Q: The target is an SMI1/KNR4 family protein: MAESEPDLMTLLRRLDDPEWLEWPMGYSRSEAAVPFGRLVFRLESDFGTSCEAERDTQDSSEYGRVIVPAEATVCGTRIVVCLSKFGSLALVSADNPGAFFGTDDAQAEGELDAGDLERVEQAVIGLGYVVVPEELLNLRYDGESRLRPWDKGAWQPSWWDRFFGFF

The starting minibinder is: SEREKEYFRGRFARLFKIVEEFEREFPGLSEEEILRRAVEKYWEKYAEQLLNNFPSEEDLFRFIYELFYKQ

In silico complex, binder last:
């Protein structure tokens, strides 16, 4: 499948099942942990550092995340890779997830090196994940799932909240 | 909740950097007035993207104020 925005949006809509908010049908924690552990090892090797990792996140559609520490990156800003419980989706961010409006924004601000980004993306793809651009995830959620934990204030959920959110 | 605060603190990290800059530049202004100026500057730069989550700059201000400033 080609990795264009229309193809990725079709994938996100396919993954969006209102009956399965936190996990997809048939989700296996042990199966999710295998490629995640390999990703952590790969990133530690590629960057010559130890990486903090959070895994098996409770009350969230996000499985976990791995952090390339700031001191190991060209720009001196940490790189955070978030992995969804859904569809092997992966999200790559500089500093904190959501701090920039996509990796292009982070690069334009001098906070993400193109070579570092390529290394992270190649590791993520090599382990079988699907990288989703933040720009797509930032689009307003228009699916049928009920994303309820944000009803204080005016926050309108996005596709981010569907696949990398908490409850 | 603390989980909600942690999530949005990360999402709005650059807004809070502007807040810190304005706190240093305008030490006599209230927290609320500093936040309004920071939100105005942030919205000026990123309005197109922020409209995905908020109908207006005022809605962004109220969201941040109620989540982080209101006890």
């Amino acid at each position: 499948m080609a990795e264009s925005e229309p193809d990725l949006m079709t994938l996100l809509r396919r993954l969006d099942d209102p009956e399965w908010l936190e996990w997809p049908m048939g989700y296996s924690r042990s199966e999710a942990a295998v490629p995640f552990g390999r990703l952590v090892f790969r990133l530690e090797s590629d960057f010559g550092t130890s990486c903090e990792a959070e895994r098996d996140t409770q009350d969230s559609s996000e499985y976990g995340r791995v952090i390339v520490p700031a001191e190991a990156t060209v720009c001196g800003t940490r790189i955070v890779v978030c992995l969804s419980k859904f569809g092997s989706l992966a999200l790559v961010s500089a500093d904190n997830p959501g701090a920039f409006f996509g990796t292009d924004d982070a690069q334009a601000e001098g906070e993400l090196d193109a070579g570092d980004l390529e290394r992270v993306e190649q590791a993520v793809i090599g382990l079988g994940y699907v990288v989703v651009p933040e720009e797509l995830l930032n689009l307003r959620y228009d699916g049928e799932s009920r994303l309820r934990p944000w009803d204080k204030g005016a926050w309108q959920p996005s596709w981010w909240d569907r696949f990398f959110g908490f409850f | 909740s603390e989980r909600e605060k942690e999530y949005f603190r990360g999402r709005f990290a650059r807004l809070f950097k502007i807040v810190e800059e304005f706190e240093r530049e305008f030490p006599g202004l209230s927290e609320e007035e500093i936040l309004r100026r920071a939100v105005e500057k942030y919205w000026e730069k990123y309005a197109e993207q922020l409209l995905n989550n908020f109908p207006s700059e005022e809605d962004l201000f109220r969201f941040i104020y109620e989540l982080f400033y209101k006890q």

All structures and binding effects here are computed predictions, not measurements.

What does the binder mutant R3M + F8Y + L50V + E66L do?

A: R3 hydrogen-bonds to the target backbone at Q58 and D59, F8 touches target W150 and W155, L50 meets target F101, and E66 has no steady partner. Predicted affinity is far lower. M3 loses those bonds, Y8 trades W150 for a bond to target D161, V49's neighbor V50 only grazes F101, and L66 reaches target K152. Several losses could contribute.

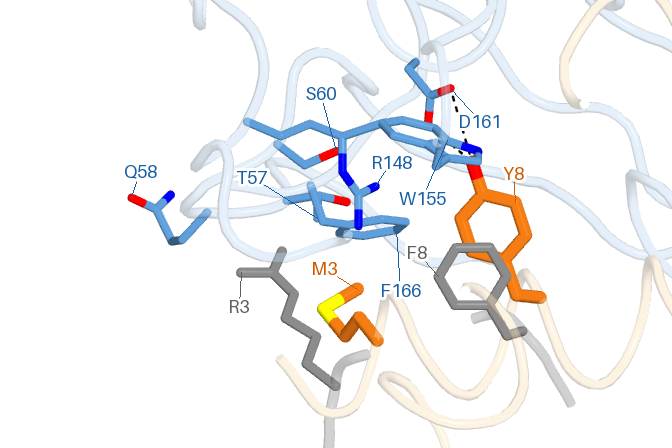
Binder R3M + F8Y near target Q58, W155 and D161, with old side chains gray, new ones orange and target residues blue. In every panel, a dashed line is a polar contact in that particular model; the description keeps to bonds found in a majority of the models.

Q: What about E4V?

A: E4 rests against target W150. Predicted affinity is about the same, so the starting sequence remains the working design. Valine touches target F166 instead, apparently an even trade.

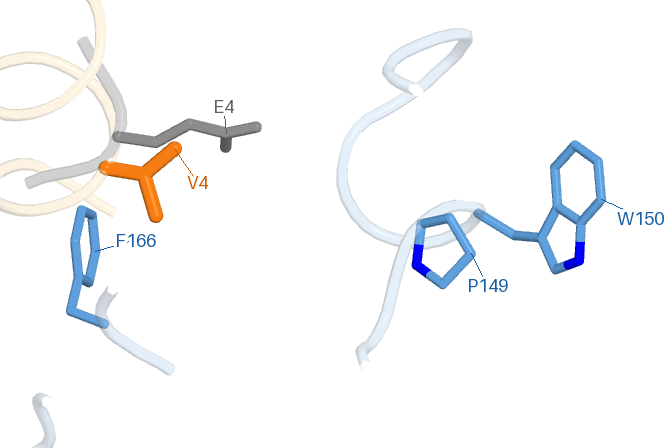
Binder E4V beside target W150 and F166.

Q: And R14I + F63L?

A: R14 touches target A99 and F100 and forms a salt bridge with D105, while F63 contacts target W155. The pair is expected to hurt. I14 loses the bridge, L63 shifts to target K152, and binder R11 leaves target W155 and W160. Either mutation could be responsible.

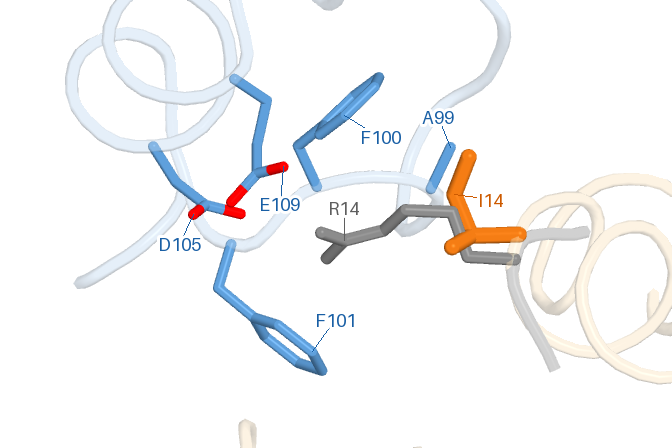
Binder R14I near target A99, F100 and D105.

Q: How does R14N fare alone?

A: It replaces the same bridging arginine, with little change in predicted affinity. N14 touches only target A99. The bridge therefore seems dispensable, which casts suspicion on F63L in the previous mutant without clearing isoleucine.

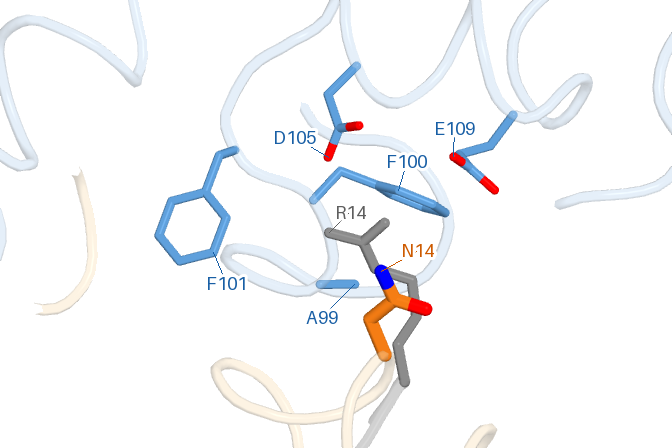
Binder R14N near target A99, F100 and D105.

Q: What happens with P55D?

A: P55, in the loop after helix 2, just brushes target A154. This mutant is expected to be a stronger binder and becomes the working design. Aspartate forms a salt bridge with target R140, and that pairing of opposite charges probably explains the gain.

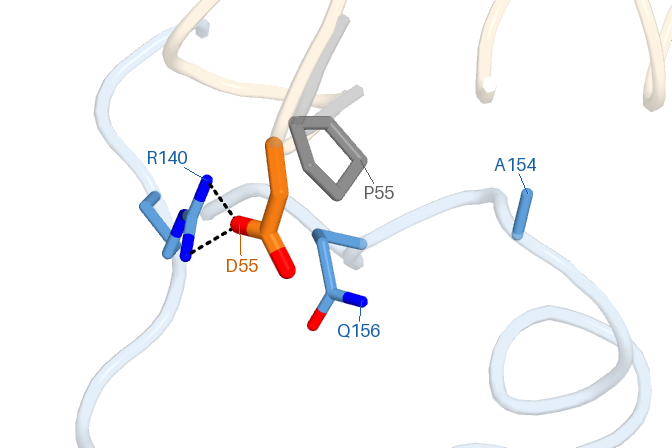
Binder P55D with target R140, A154 and Q156.

Q: And nearby, N53D?

A: N53 lies against target W155 and hydrogen-bonds to the backbone of target Q156 through both its backbone and side chain. Predicted affinity is lower. The side-chain bond disappears, as does binder N52's bond to target N138. The likely cause is that aspartate cannot donate a hydrogen bond to a backbone carbonyl.

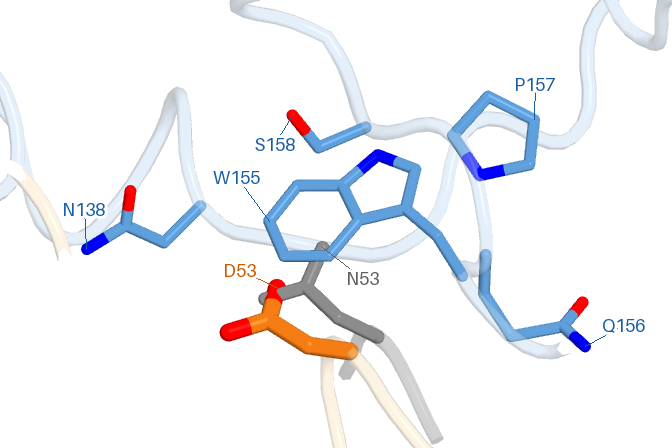
Binder N53D beside target N138, W155 and Q156.

Q: What does Y7T + N53Q do?

A: Y7, in helix 1, touches target W150, W160 and F166, and N53 holds target W155 and Q156. The combination is expected to help and is carried forward. T7 keeps only W160, while Q53 retains asparagine's contacts and bonds to the backbone of target N138, which binder N52 releases. The longer amide may be useful, but neither mutation is isolated.

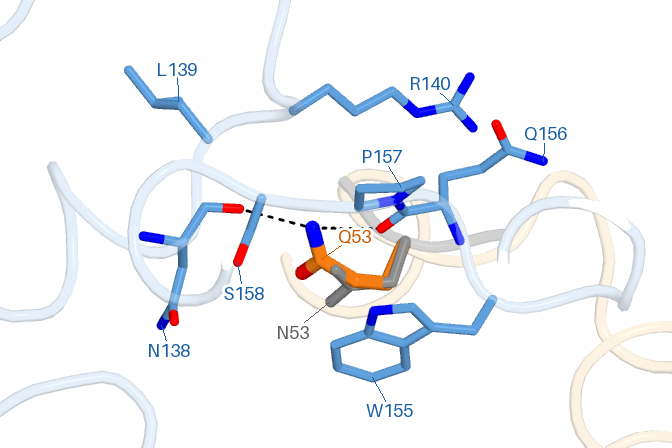
Binder N53Q beside target N138, W155 and Q156.

Q: How about R11K + F12L + Y42R + F63Y?

A: R11, F12 and F63 surround target W155, with R11 also touching target G98, and Y42 grazes target F101. This is expected to be a much weaker binder. No reliable bound arrangement emerges, so disruption around W155 is only a plausible explanation.

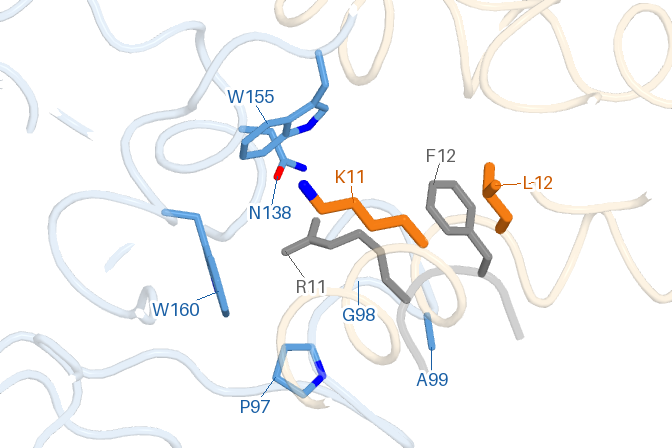
Binder R11K + F12L near target G98, W155 and W160.

Q: And F12L + Y46E?

A: F12 contacts target W155, and Y46, in helix 2, lies against target F101. Predicted affinity falls sharply, and the binder cannot be placed with confidence. Removing rings from two aromatic patches may be too costly, though their shares are unknown.

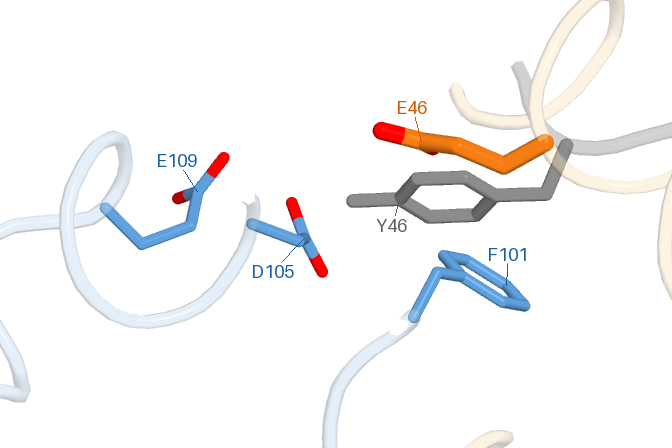
Binder Y46E near target F101, D105 and E109.

Q: What comes of E4I + E33A + Q53L + D55P?

A: E4 touches target W150, E33 has no lasting contact, Q53 bonds to target N138 and Q156, and D55 pairs with target R140. The set is expected to hurt. I4 keeps W150 and A33 stays uninvolved, but L53 loses the side-chain hydrogen bonds and P55 exchanges the salt bridge for contact with Q156. Those polar losses are the likeliest cause.

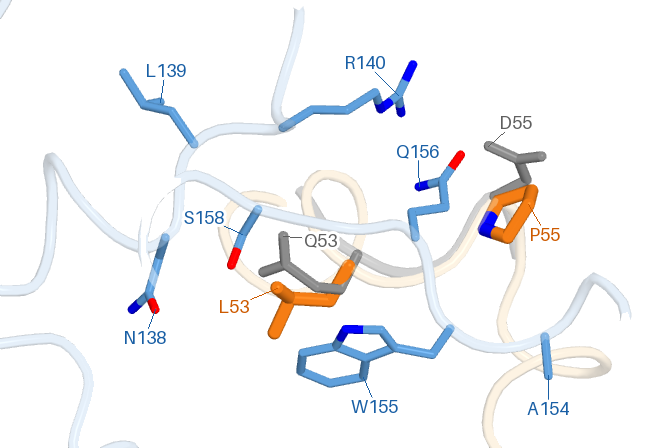
Binder Q53L + D55P with target N138, R140 and Q156.

Q: What about N52Q?

A: N52 touches target N138, and its backbone bonds to target R140. Predicted affinity is essentially unchanged, so N52 stays. Glutamine keeps that bond, adds another to R140's backbone and moves against target L139, apparently an equivalent fit.

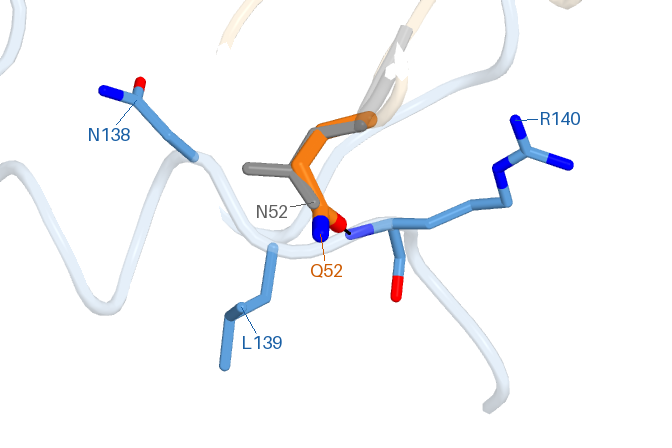
Binder N52Q beside target N138, L139 and R140.

Q: And F8I + Y42F + Q53L + F54D?

A: F8, Q53 and F54 all touch target W155, Q53 also bonds to the target backbone, and Y42 skims target F101. Predicted affinity is far lower, with no trustworthy binding geometry. Losing two rings and an amide while placing a charge near W155 may undo that patch.

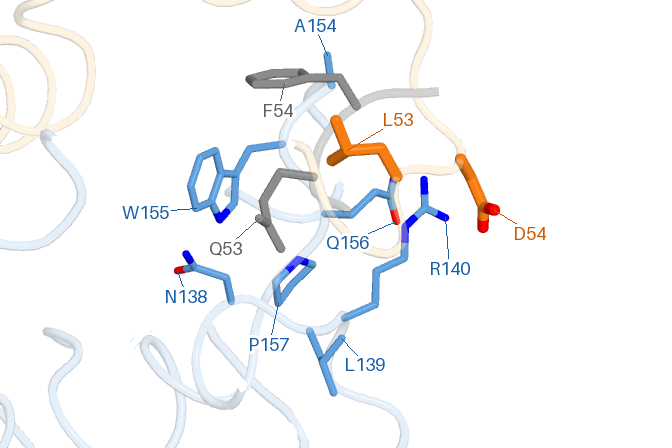
Binder Q53L + F54D, laid onto the earlier design's pose, near target A154, W155 and Q156.

Q: What does L51P do?

A: L51, late in helix 2, bonds through its backbone to target R140. The mutant is expected to be a weaker binder. That bond survives, while elsewhere binder F12 loses target W155, and binder R14 and F63 gain target E109 and K152, respectively. The contacts give no clear explanation, though proline may distort the helix.

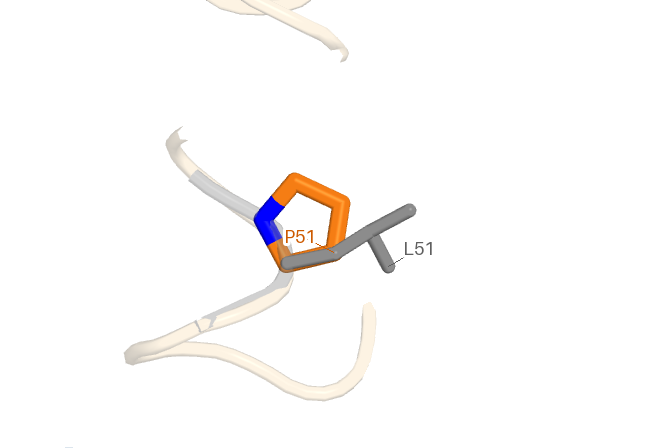
Binder L51P, with no target residue close enough to be drawn.

Q: How does E4D compare?

A: E4 sits against target W150, and shortening it is expected to make little difference. D4 keeps that contact and adds a salt bridge to target R148, perhaps too exposed to water to matter. It is not kept.

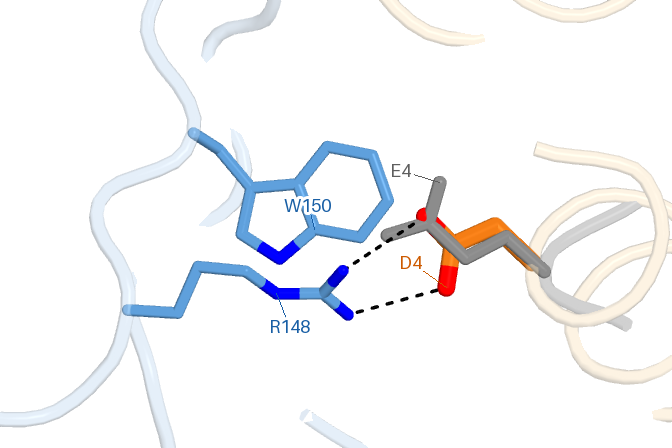
Binder E4D with target R148 and W150.

Q: And F8V?

A: F8 spans target W150 and W155 from helix 1. The mutation is expected to hurt badly. Valine retains W150 but loses W155, suggesting that the ring's reach to this tryptophan matters.

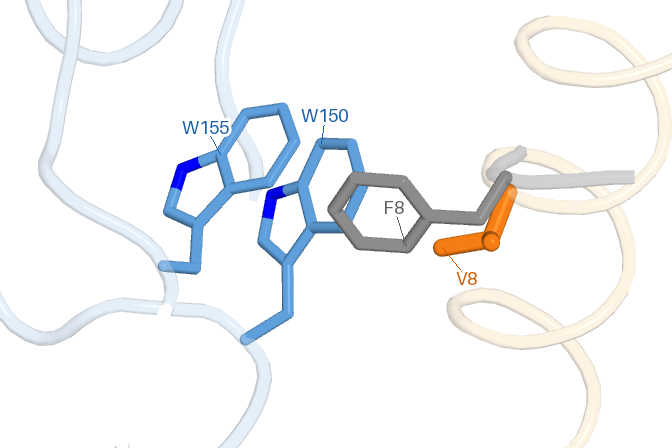
Binder F8V beside target W150 and W155.

Q: What about F54Y?

A: The loop residue F54 nestles against target A154 and W155. Predicted affinity is much lower. Tyrosine keeps W155 but loses A154, and binder R11 and F12 both lose W155. The added hydroxyl probably fits poorly and unsettles the cluster.

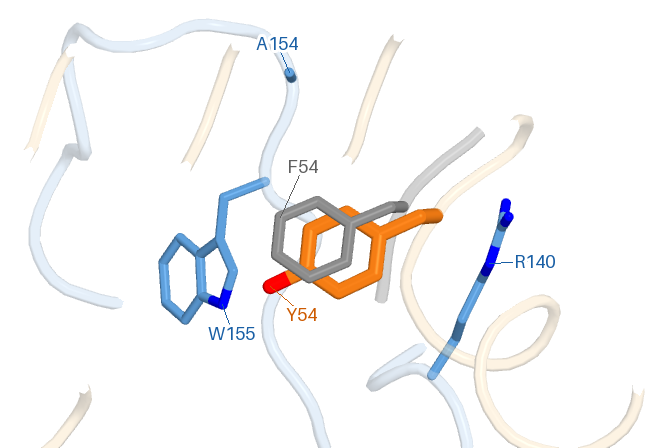
Binder F54Y near target R140, A154 and W155.

Q: And E4V + E44D + Q49V + Q53N?

A: E4 touches target W150, E44 has no steady partner, Q49 meets target F101, and Q53 bonds to target N138 and Q156. Predicted affinity is higher, making this the working design. V4 and binder T7 touch target F166, V49 keeps F101, and D44 remains uninvolved. N53 holds Q156, while binder N52 regains its N138 bond and touches target L139. Valine may suit the aromatic surfaces, but E4V alone is neutral in the starting design, and no single mutation can be credited.

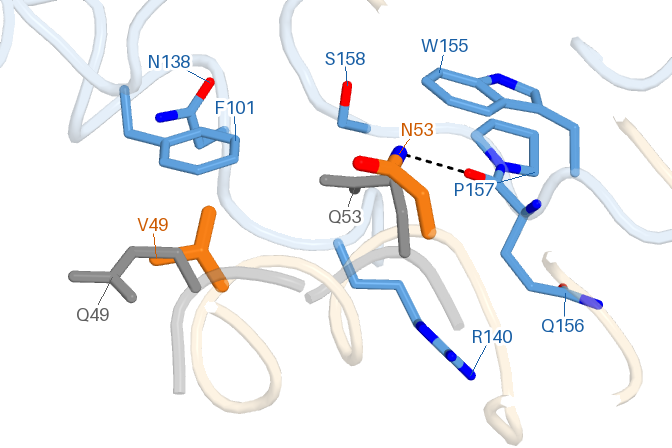
Binder Q53N + Q49V near target F101, N138, W155 and Q156.

Q: Which design is best overall?

A: The one carrying E4V + Y7T + E44D + Q49V + P55D, with position 53 back to asparagine. It has a confidently predicted interface and is expected to be a far stronger binder than the start.

Its sequence is: SERVKETFRGRFARLFKIVEEFEREFPGLSEEEILRRAVEKYWDKYAEVLLNNFDSEEDLFRFIYELFYKQ

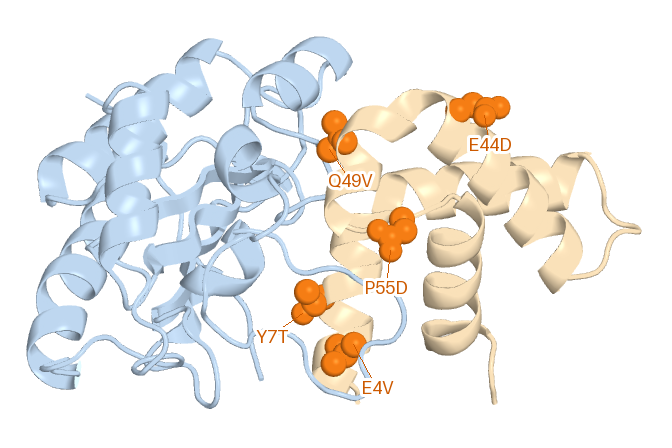
The whole final complex, with the target pale blue, the binder pale orange and side chains that differ from the start as orange spheres.

Q: What does this target want from a binder?

A: Above all, the predictions favor enclosing target W155 with binder F8, F12, F54 and F63, alongside R11. The evidence for phenylalanine is clearest at 8 and 54, since the others change only in combinations. They also favor an amide at binder position 53 for the backbone of target Q156, and aspartate at 55 for target R140. Binder Y46 and V49 cover target F101, and binder R3, V4 and T7 meet target F166, though their individual worth is less certain.

Binder positions 4, 14 and 52 tolerate some variation, and not every salt bridge raises predicted affinity. The predictions argue against shrinking binder F8, adding a hydroxyl to F54, placing an acid at 53 or putting proline at 51.